# Designing a minibinder for a Lactobacillus glucose transporter subunit

The site on PTS glucose transporter subunit IIABC, from an unclassified Lactobacillus, poses a problem of mixed chemistry. Methionine, valine and phenylalanine side chains lie among histidines and charged groups, so a binder must cover nonpolar surface while accommodating polar neighbours. All structures and outcomes here were computed, and no affinity was measured.

Target sequence (possibly a single domain): MFGLKKKNKLVRLGAIATGQLMPITAVADQVFSQKMMGDGFAITPSTGQIVAPAAGEIKTIAATKHAIMMTTATGLELMLHLGLDTVELNGAPFTIQVNVGDQVKLGTPLVTMDLAAIQAAGKATTVMTVVTNMDQVTNLTTANNQAITAGEVAVEATLA

Starting 91-residue minibinder: MKEEYKKELEKIHKEIENILKENKDNSFSLEDFKHVEKKIEEIKEKFGLNKEELEEIVKELDEKIKNTKDPKEKFAFFILELIVLKLLLKL

In silico complex, binder last:
Amino acid sequence: MFGLKKKNKLVRLGAIATGQLMPITAVADQVFSQKMMGDGFAITPSTGQIVAPAAGEIKTIAATKHAIMMTTATGLELMLHLGLDTVELNGAPFTIQVNVGDQVKLGTPLVTMDLAAIQAAGKATTVMTVVTNMDQVTNLTTANNQAITAGEVAVEATLA
Amino acid sequence: MKEEYKKELEKIHKEIENILKENKDNSFSLEDFKHVEKKIEEIKEKFGLNKEELEEIVKELDEKIKNTKDPKEKFAFFILELIVLKLLLKL
Repeated sequence: MFGLKKKNKLVRLGAIATGQLMPITAVADQVFSQKMMGDGFAITPSTGQIVAPAAGEIKTIAATKHAIMMTTATGLELMLHLGLDTVELNGAPFTIQVNVGDQVKLGTPLVTMDLAAIQAAGKATTVMTVVTNMDQVTNLTTANNQAITAGEVAVEATLA
Repeated sequence: MKEEYKKELEKIHKEIENILKENKDNSFSLEDFKHVEKKIEEIKEKFGLNKEELEEIVKELDEKIKNTKDPKEKFAFFILELIVLKLLLKL
């Protein structure tokens, strides 16, 4: 029997940092690793430049700069969470490069992280990209453990 | 009153702490998360909280997370913060 391939819209999310890609389930924080905020992926960054994972709009930047919220042009809602327990650093290691309301593209610089300062404070530098509206997604591919360069495709979402 | 929502958020914070205390390994399930999320959405709707008010709540939660030493209290503030950030995405 012929199956016609039914194609839902596929969208790509790029790595927000250069470093070591991992599945969200490997993150050392139960909120993220148990997907309470949604599915996604994580990176242990080797350099501090964080970039946009897709074209879209910057919606919110937390006052302590540890989280950036954005929507993609394709309708995904994303939380970019920078480090673990880094709210306690009161924004010191982060230099914001965008404003709320800005339109961005895959690879647009968003923020620099001072990785050495975060590590010296005893905090993990792991960065998370989380799809918070998974009801709009029928499938999100699982990130493989691998080296990745900022802007390279990390995962693909199939829209509902 | 605009400030009355703070009493409701304090009740939810205590509920999260109690869930952690009642669970053996300090576990907090996805079902618990969804339950708390629904309650916070109801508070936003009941009190008509706007973008600026939600942003102020995040700032207050940031301060509480920084100043709280008890891991269960801190976790509860963190959960509230993440949910409010998620609400801000929808505005």

Each design was made from the parent sequence, meaning the best so far, and compared with it. Residues belong to the binder unless identified as the target's.

## 1. Glu8Tyr/Glu37Phe/Asn50Asp/Ile79Leu

Ile79, in helix 4, rested against target Val31, while the other three residues had no regular partner. Predicted binding was essentially unchanged, and the parent sequence stayed. Leu79 still met target Val31, suggesting that either aliphatic shape fitted, and the others remained off the interface.

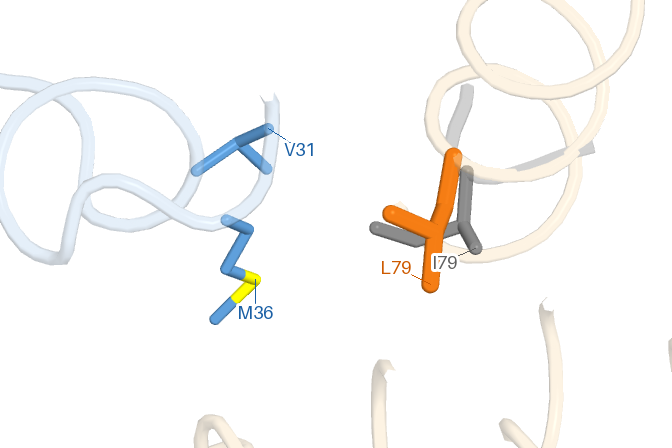
Ile79Leu is shown near target Val31 and Met36, with the old side chain gray, the new one orange and target residues blue. Here and below, any dashes link polar atoms that lie close in one sampled model; the discussion ignores those that don't recur across predictions.

## 2. Leu82Phe

Leu82, in helix 4, sat among target Val31, Phe32, Met37 and Met79. The mutation caused a large predicted loss and was dropped. Phe82 kept those partners and reached target His81, but Phe78 and Ile79 lost contact with target Phe32 and Val31, respectively. The larger ring probably disturbed the surrounding packing.

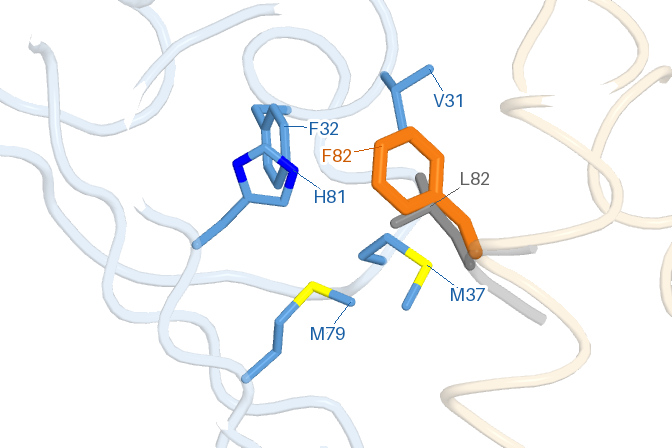
Leu82Phe is shown among target Val31, Phe32, Met37, Met79 and His81.

## 3. Lys51Ile/Ile65Thr/Lys74Ala/Phe75Leu

In helix 3, Lys51 grazed the target and Ile65 met target Val87. In helix 4, Lys74 formed a salt bridge with target Glu88, and Phe75 covered target Gln30 and Val31. This design was a much poorer predicted binder and was set aside. Thr65 kept its partner, but Ile51 and Ala74 had none, and Leu75 only brushed target Val31. Losing the charge pair and the aromatic cover may both have mattered.

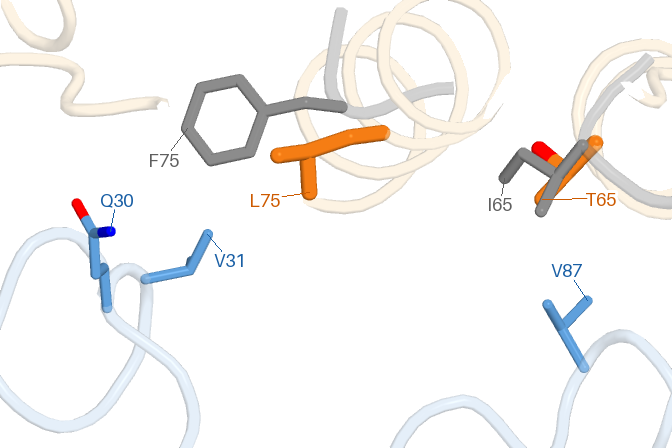
Phe75Leu and Ile65Thr appear with target Gln30, Val31 and Val87.

## 4. Glu81Lys

Glu81, in helix 4, lightly touched target His66 and Val87. Reversing its charge was predicted to impair binding, so glutamate stayed. Lys81 lay against target His66 and hydrogen-bonded to it, so the contacts alone did not explain the loss. A positive charge may be less suitable beside that histidine.

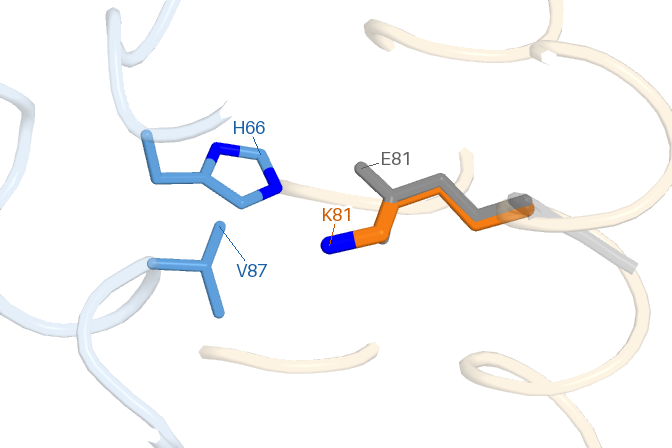
Glu81Lys is drawn beside target His66 and Val87.

## 5. Phe28Ile

Phe28, in the loop before helix 2, leaned on target Met36. The mutation gave a predicted gain and entered the parent sequence. Ile28 kept that contact and added a backbone hydrogen bond to target Gln30, while Phe33 reached target Val31. The smaller, branched side chain may have let the loop settle closer.

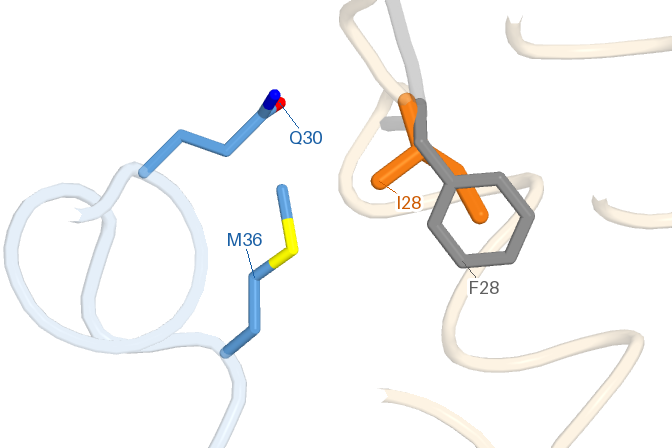
Phe28Ile appears with target Gln30 and Met36.

## 6. Leu88Val

Leu88, late in helix 4, skimmed target Thr60. Shortening it made no appreciable difference to predicted binding, and leucine was retained. Val88 made fuller contact with that threonine, suggesting that packing there contributed little.

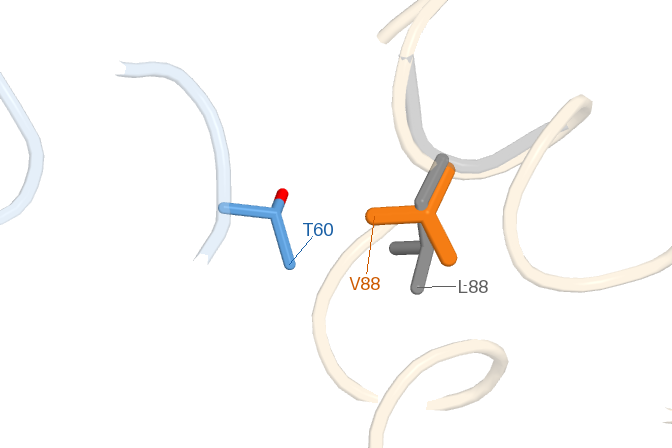
Leu88Val is shown next to target Thr60.

## 7. Ile28His/Leu30Gln/Lys74Tyr/Lys86Ser

Ile28 and helix 2's Leu30 both contacted target Met36. In helix 4, Lys74 paired with target Glu88, and Lys86 lay along target Met37 and Thr132. A large predicted loss ruled this design out. The backbone hydrogen bond at position 28 moved from target Gln30 to Gln34, Gln30 of the binder met target Gly38, and Tyr74 bonded to target Asp85. Ser86 made only faint contact. The binder appeared to have shifted, though no single mutation could be blamed.

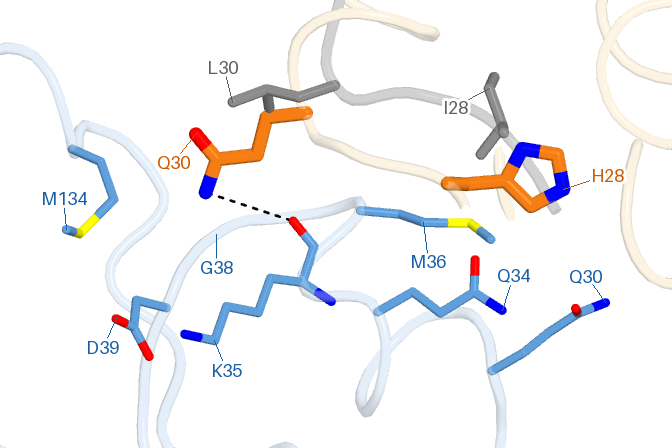
Leu30Gln and Ile28His appear near target Gln30, Gln34, Met36 and Gly38, with the old binder laid onto the new pose.

## 8. Glu55Leu

Glu55, in helix 3, had no lasting contact with the target. The mutation was predicted to be about neutral and was not kept. Leu55 just reached target Thr60, probably burying too little surface to matter.

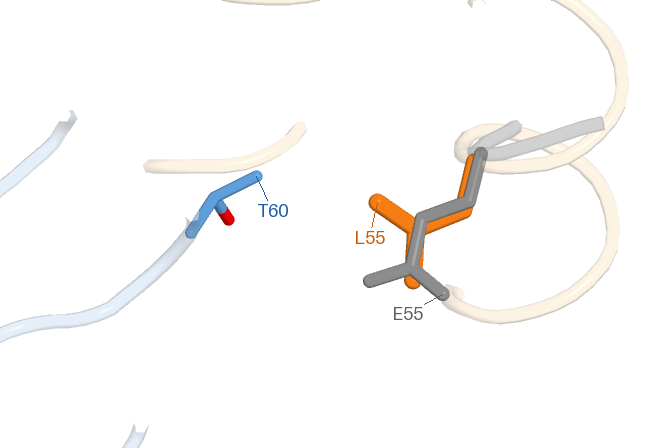
Glu55Leu is drawn with target Thr60.

## 9. Leu30Asn/Lys66Ile/Phe78Tyr/Leu80Ile

Leu30 touched target Met36, and helix 3's Lys66 hydrogen-bonded to target Asn90. In helix 4, Phe78 met target Phe32 and His81, while Leu80 had no regular partner. The result was a better predicted binder and became the parent sequence. Tyr78 hydrogen-bonded to target His81, and Ile66 rested against target Glu88 and Asn90. Asn30 kept the methionine contact, and Ile80 stayed off the interface. The added hydroxyl and new packing were plausible contributors, but neither was tested alone.

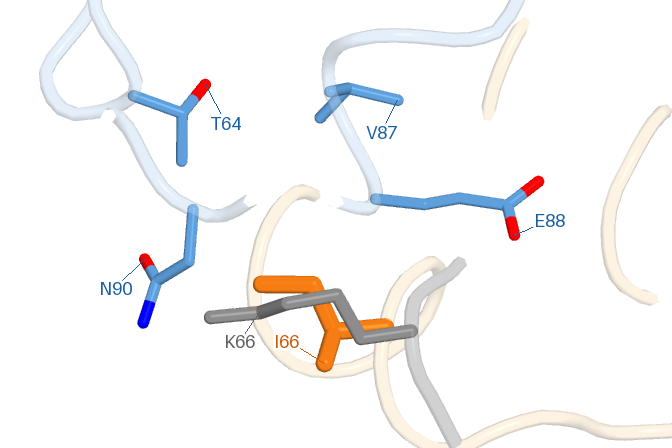
Lys66Ile is shown with target Thr64, Val87, Glu88 and Asn90.

## 10. Ile28Phe/Ile80Leu/Leu82Phe/Leu89Lys

Ile28 engaged target Gln30 and Met36, Ile80 lay outside the interface, and Leu82 occupied the nonpolar patch. Leu89, in helix 4, touched target Lys59, Met69, Met70, Glu77 and Thr132. These mutations were predicted to impair binding severely and were discarded. No reliable bound arrangement emerged, so new contacts could not be read. Leu82Phe had already been costly alone, and a charge in Leu89's place may have added to the penalty.

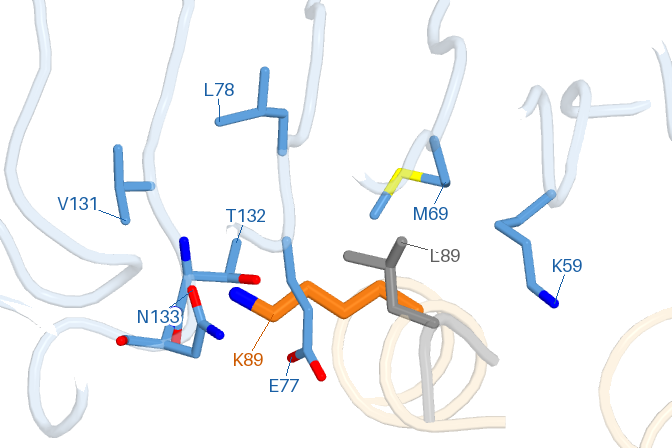
Leu89Lys appears near target Lys59, Met69, Glu77 and Thr132, with the variant laid onto the earlier design's pose.

## 11. Tyr5Glu/Asn26Gly/Asp62Glu/Leu91Phe

Helix 1's Tyr5 had no regular partner, and loop residue Asn26 bonded through its backbone to target Gln30. Asp62, in helix 3, met target Thr64 and Val87, while terminal Leu91 grazed target Lys59. A predicted gain carried all four mutations forward. Glu62 kept its packing and added hydrogen bonds to the backbone of target Ala63 and Thr64 and to that threonine's side chain. Contacts at the other three positions were unchanged, making glutamate's longer reach the likeliest explanation, though it was not isolated.

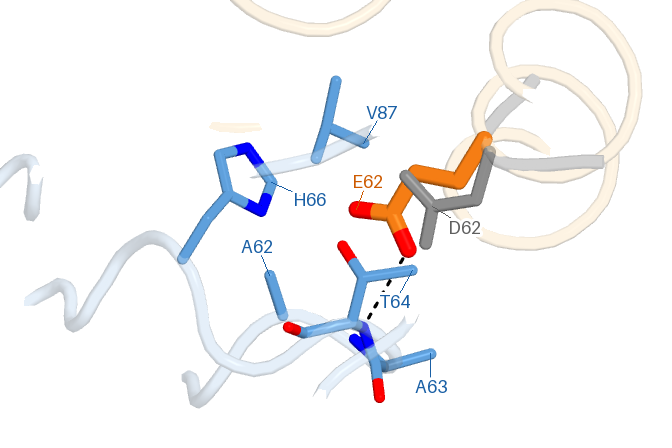
Asp62Glu is drawn with target Ala63, Thr64 and Val87.

## 12. Lys74Leu/Phe75Leu/Leu85Ser/Lys86Gln

Along helix 4, Lys74 paired with target Glu88, and Phe75 covered target Gln30 and Val31. Leu85 met target Met69 and Met79, and Lys86 met target Met37 and Thr132. The design was a far poorer predicted binder and was not adopted. Leu74 could not form the salt bridge, and Leu75 and Ser85 scarcely reached the target. Gln86 kept its partners and bonded to the backbone of target Thr132, apparently too little to compensate.

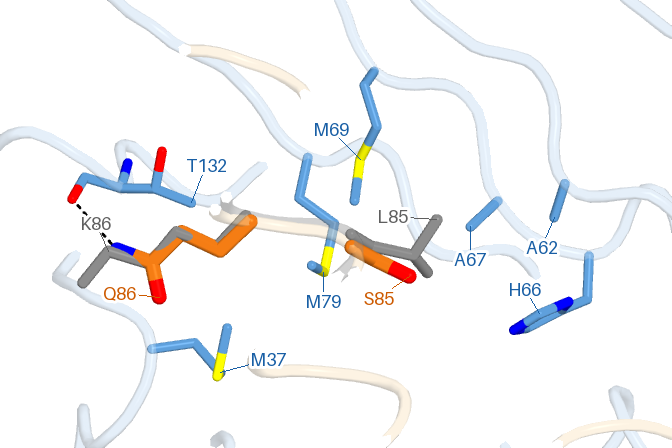
Lys86Gln and Leu85Ser appear with target Met37, Met69, Met79 and Thr132.

## 13. Leu82Asp/Leu88Ile/Leu89Lys/Phe91Val

Leu82 and Leu89 lay on the target's methionine-rich surface, whereas Leu88 and Phe91 only brushed target Thr60 and Lys59, respectively. The predicted loss was large, and the parent sequence stood. The binder could not be placed with confidence. Burying charges in place of two interface leucines would probably be costly, since both would have to shed water.

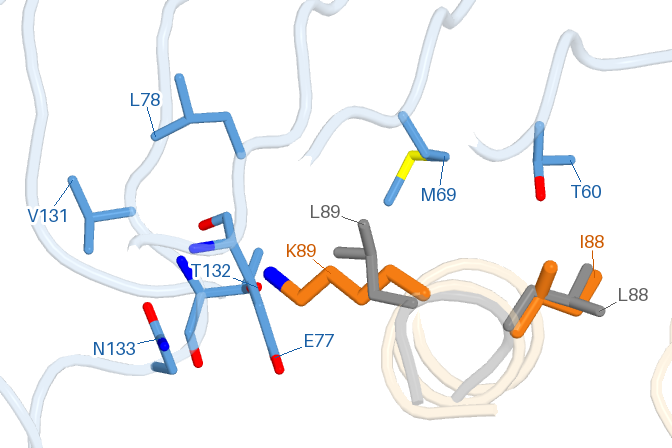
Leu89Lys and Leu88Ile appear near target Thr60, Met69 and Glu77, with the variant laid onto the earlier design's pose.

## 14. Lys74Gln/Leu82Ala/Leu89Met/Lys90His

Lys74 and Lys90 formed salt bridges with target Glu88 and Glu77, respectively, flanking the nonpolar contacts of Leu82 and Leu89. The combination was predicted to impair binding greatly and was dropped. Both salt bridges became hydrogen bonds, Ala82 hardly reached target Met37 and Met79, and Met89 lacked leucine's contacts with target Met70 and Thr132. An underfilled centre and weaker charge pairing probably acted together.

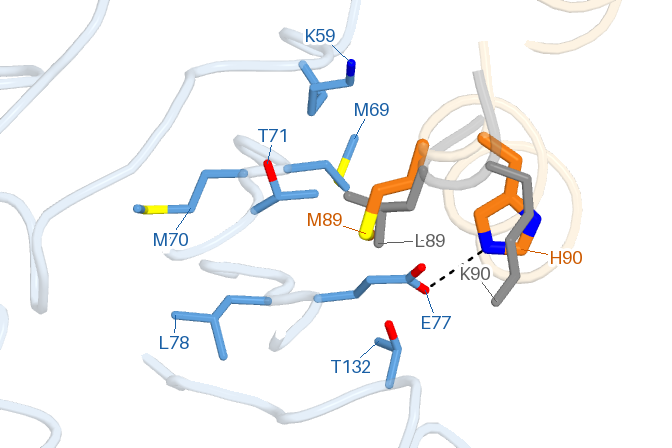
Leu89Met and Lys90His are shown with target Lys59, Met69, Met70, Glu77 and Thr132.

## 15. Gly26His/Ser29Ile/Glu62Trp/Leu88Asn

Gly26 hydrogen-bonded to target Gln30, as Glu62 did to target Ala63 and Thr64. Loop residue Ser29 grazed target Met36, and Leu88 grazed target Thr60. A much poorer predicted binder resulted, leaving the parent sequence in place. Trp62 lay against target Glu88 without glutamate's hydrogen bonds, the Lys74 salt bridge disappeared, and His26 lost the backbone bond. Contacts at positions 29 and 88 stayed marginal. The bulky indole may have disrupted this polar edge.

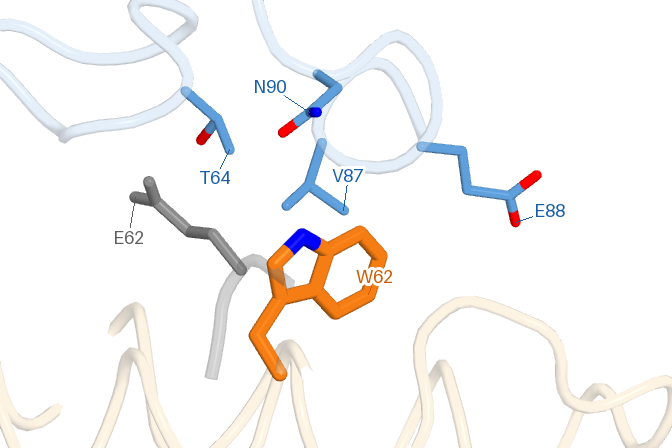
Glu62Trp appears with target Thr64, Val87, Glu88 and Asn90, with the old binder laid onto the new pose.

## 16. Ser27Ala/Lys59Glu/Glu81Phe/Leu82Pro

Loop residue Ser27 skimmed target Gln30, and helix 3's Lys59 met target Ala63. Glu81 by now hydrogen-bonded to target His66, while Leu82 filled the nonpolar patch. The mutations brought a predicted loss and were not kept. Ala27 and Glu59 preserved their contacts, Phe81 traded the hydrogen bond for packing, and Pro82 retained only target Met37. Tyr78 moved from target His81 to Asp85 and Val87. Proline probably underfilled the patch and may have strained the helix.

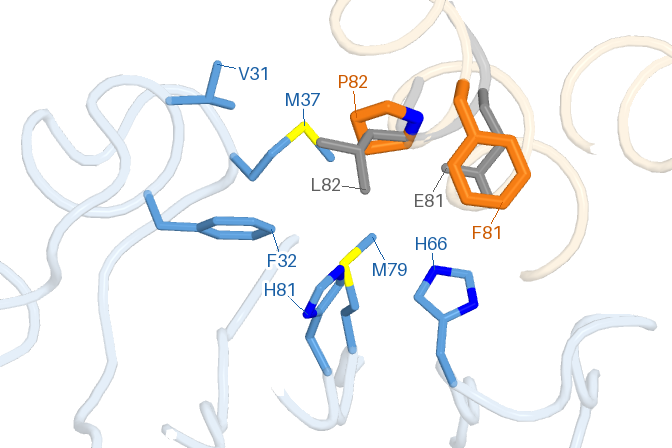
Leu82Pro and Glu81Phe are drawn with target Val31, Phe32, Met37, His66, Met79 and His81.

## The final design

Design 11 was the best overall and a far better predicted binder than the start. It combined Phe28Ile, Leu30Asn/Lys66Ile/Phe78Tyr/Leu80Ile and Tyr5Glu/Asn26Gly/Asp62Glu/Leu91Phe.

Final sequence: MKEEEKKELEKIHKEIENILKENKDGSISNEDFKHVEKKIEEIKEKFGLNKEELEEIVKELEEKIINTKDPKEKFAFYIIELIVLKLLLKF

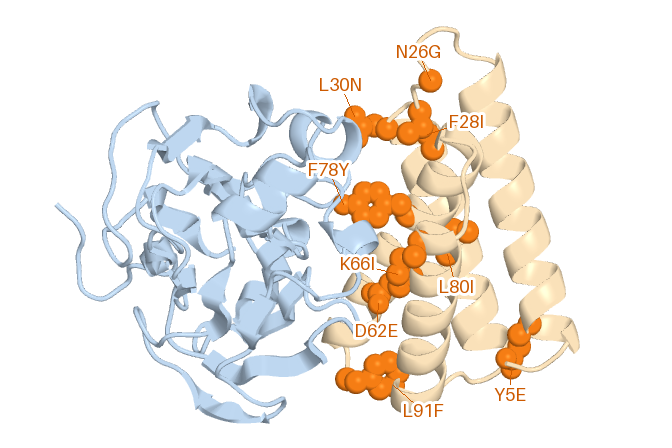
The final complex is shown with the target pale blue, the binder pale orange and side chains that differ from the start as orange spheres.

## What this target wants from a binder

The predictions favored a row of leucines at positions 82, 85 and 89, laid along the target's methionine-rich surface. The evidence was clearest for Leu82: every design replacing it fared worse, although only phenylalanine was tested alone. Ile28, preferred to phenylalanine, joined Phe33 and Phe75 in extending the nonpolar cover over target Met36 and Val31.

Around that core, the favored designs matched polar groups: Glu62 with target Ala63 and Thr64, Tyr78 with target His81, Glu81 with target His66, and Lys74 and Lys90 with target Glu88 and Glu77. Apart from Glu81, these preferences rested on grouped mutations.

The predictions argued against shrinking or charging the leucine row, enlarging position 82, placing lysine at 81 or tryptophan at 62, and giving up the flanking salt bridges. Extra nonpolar contact with target Thr60 offered no predicted gain.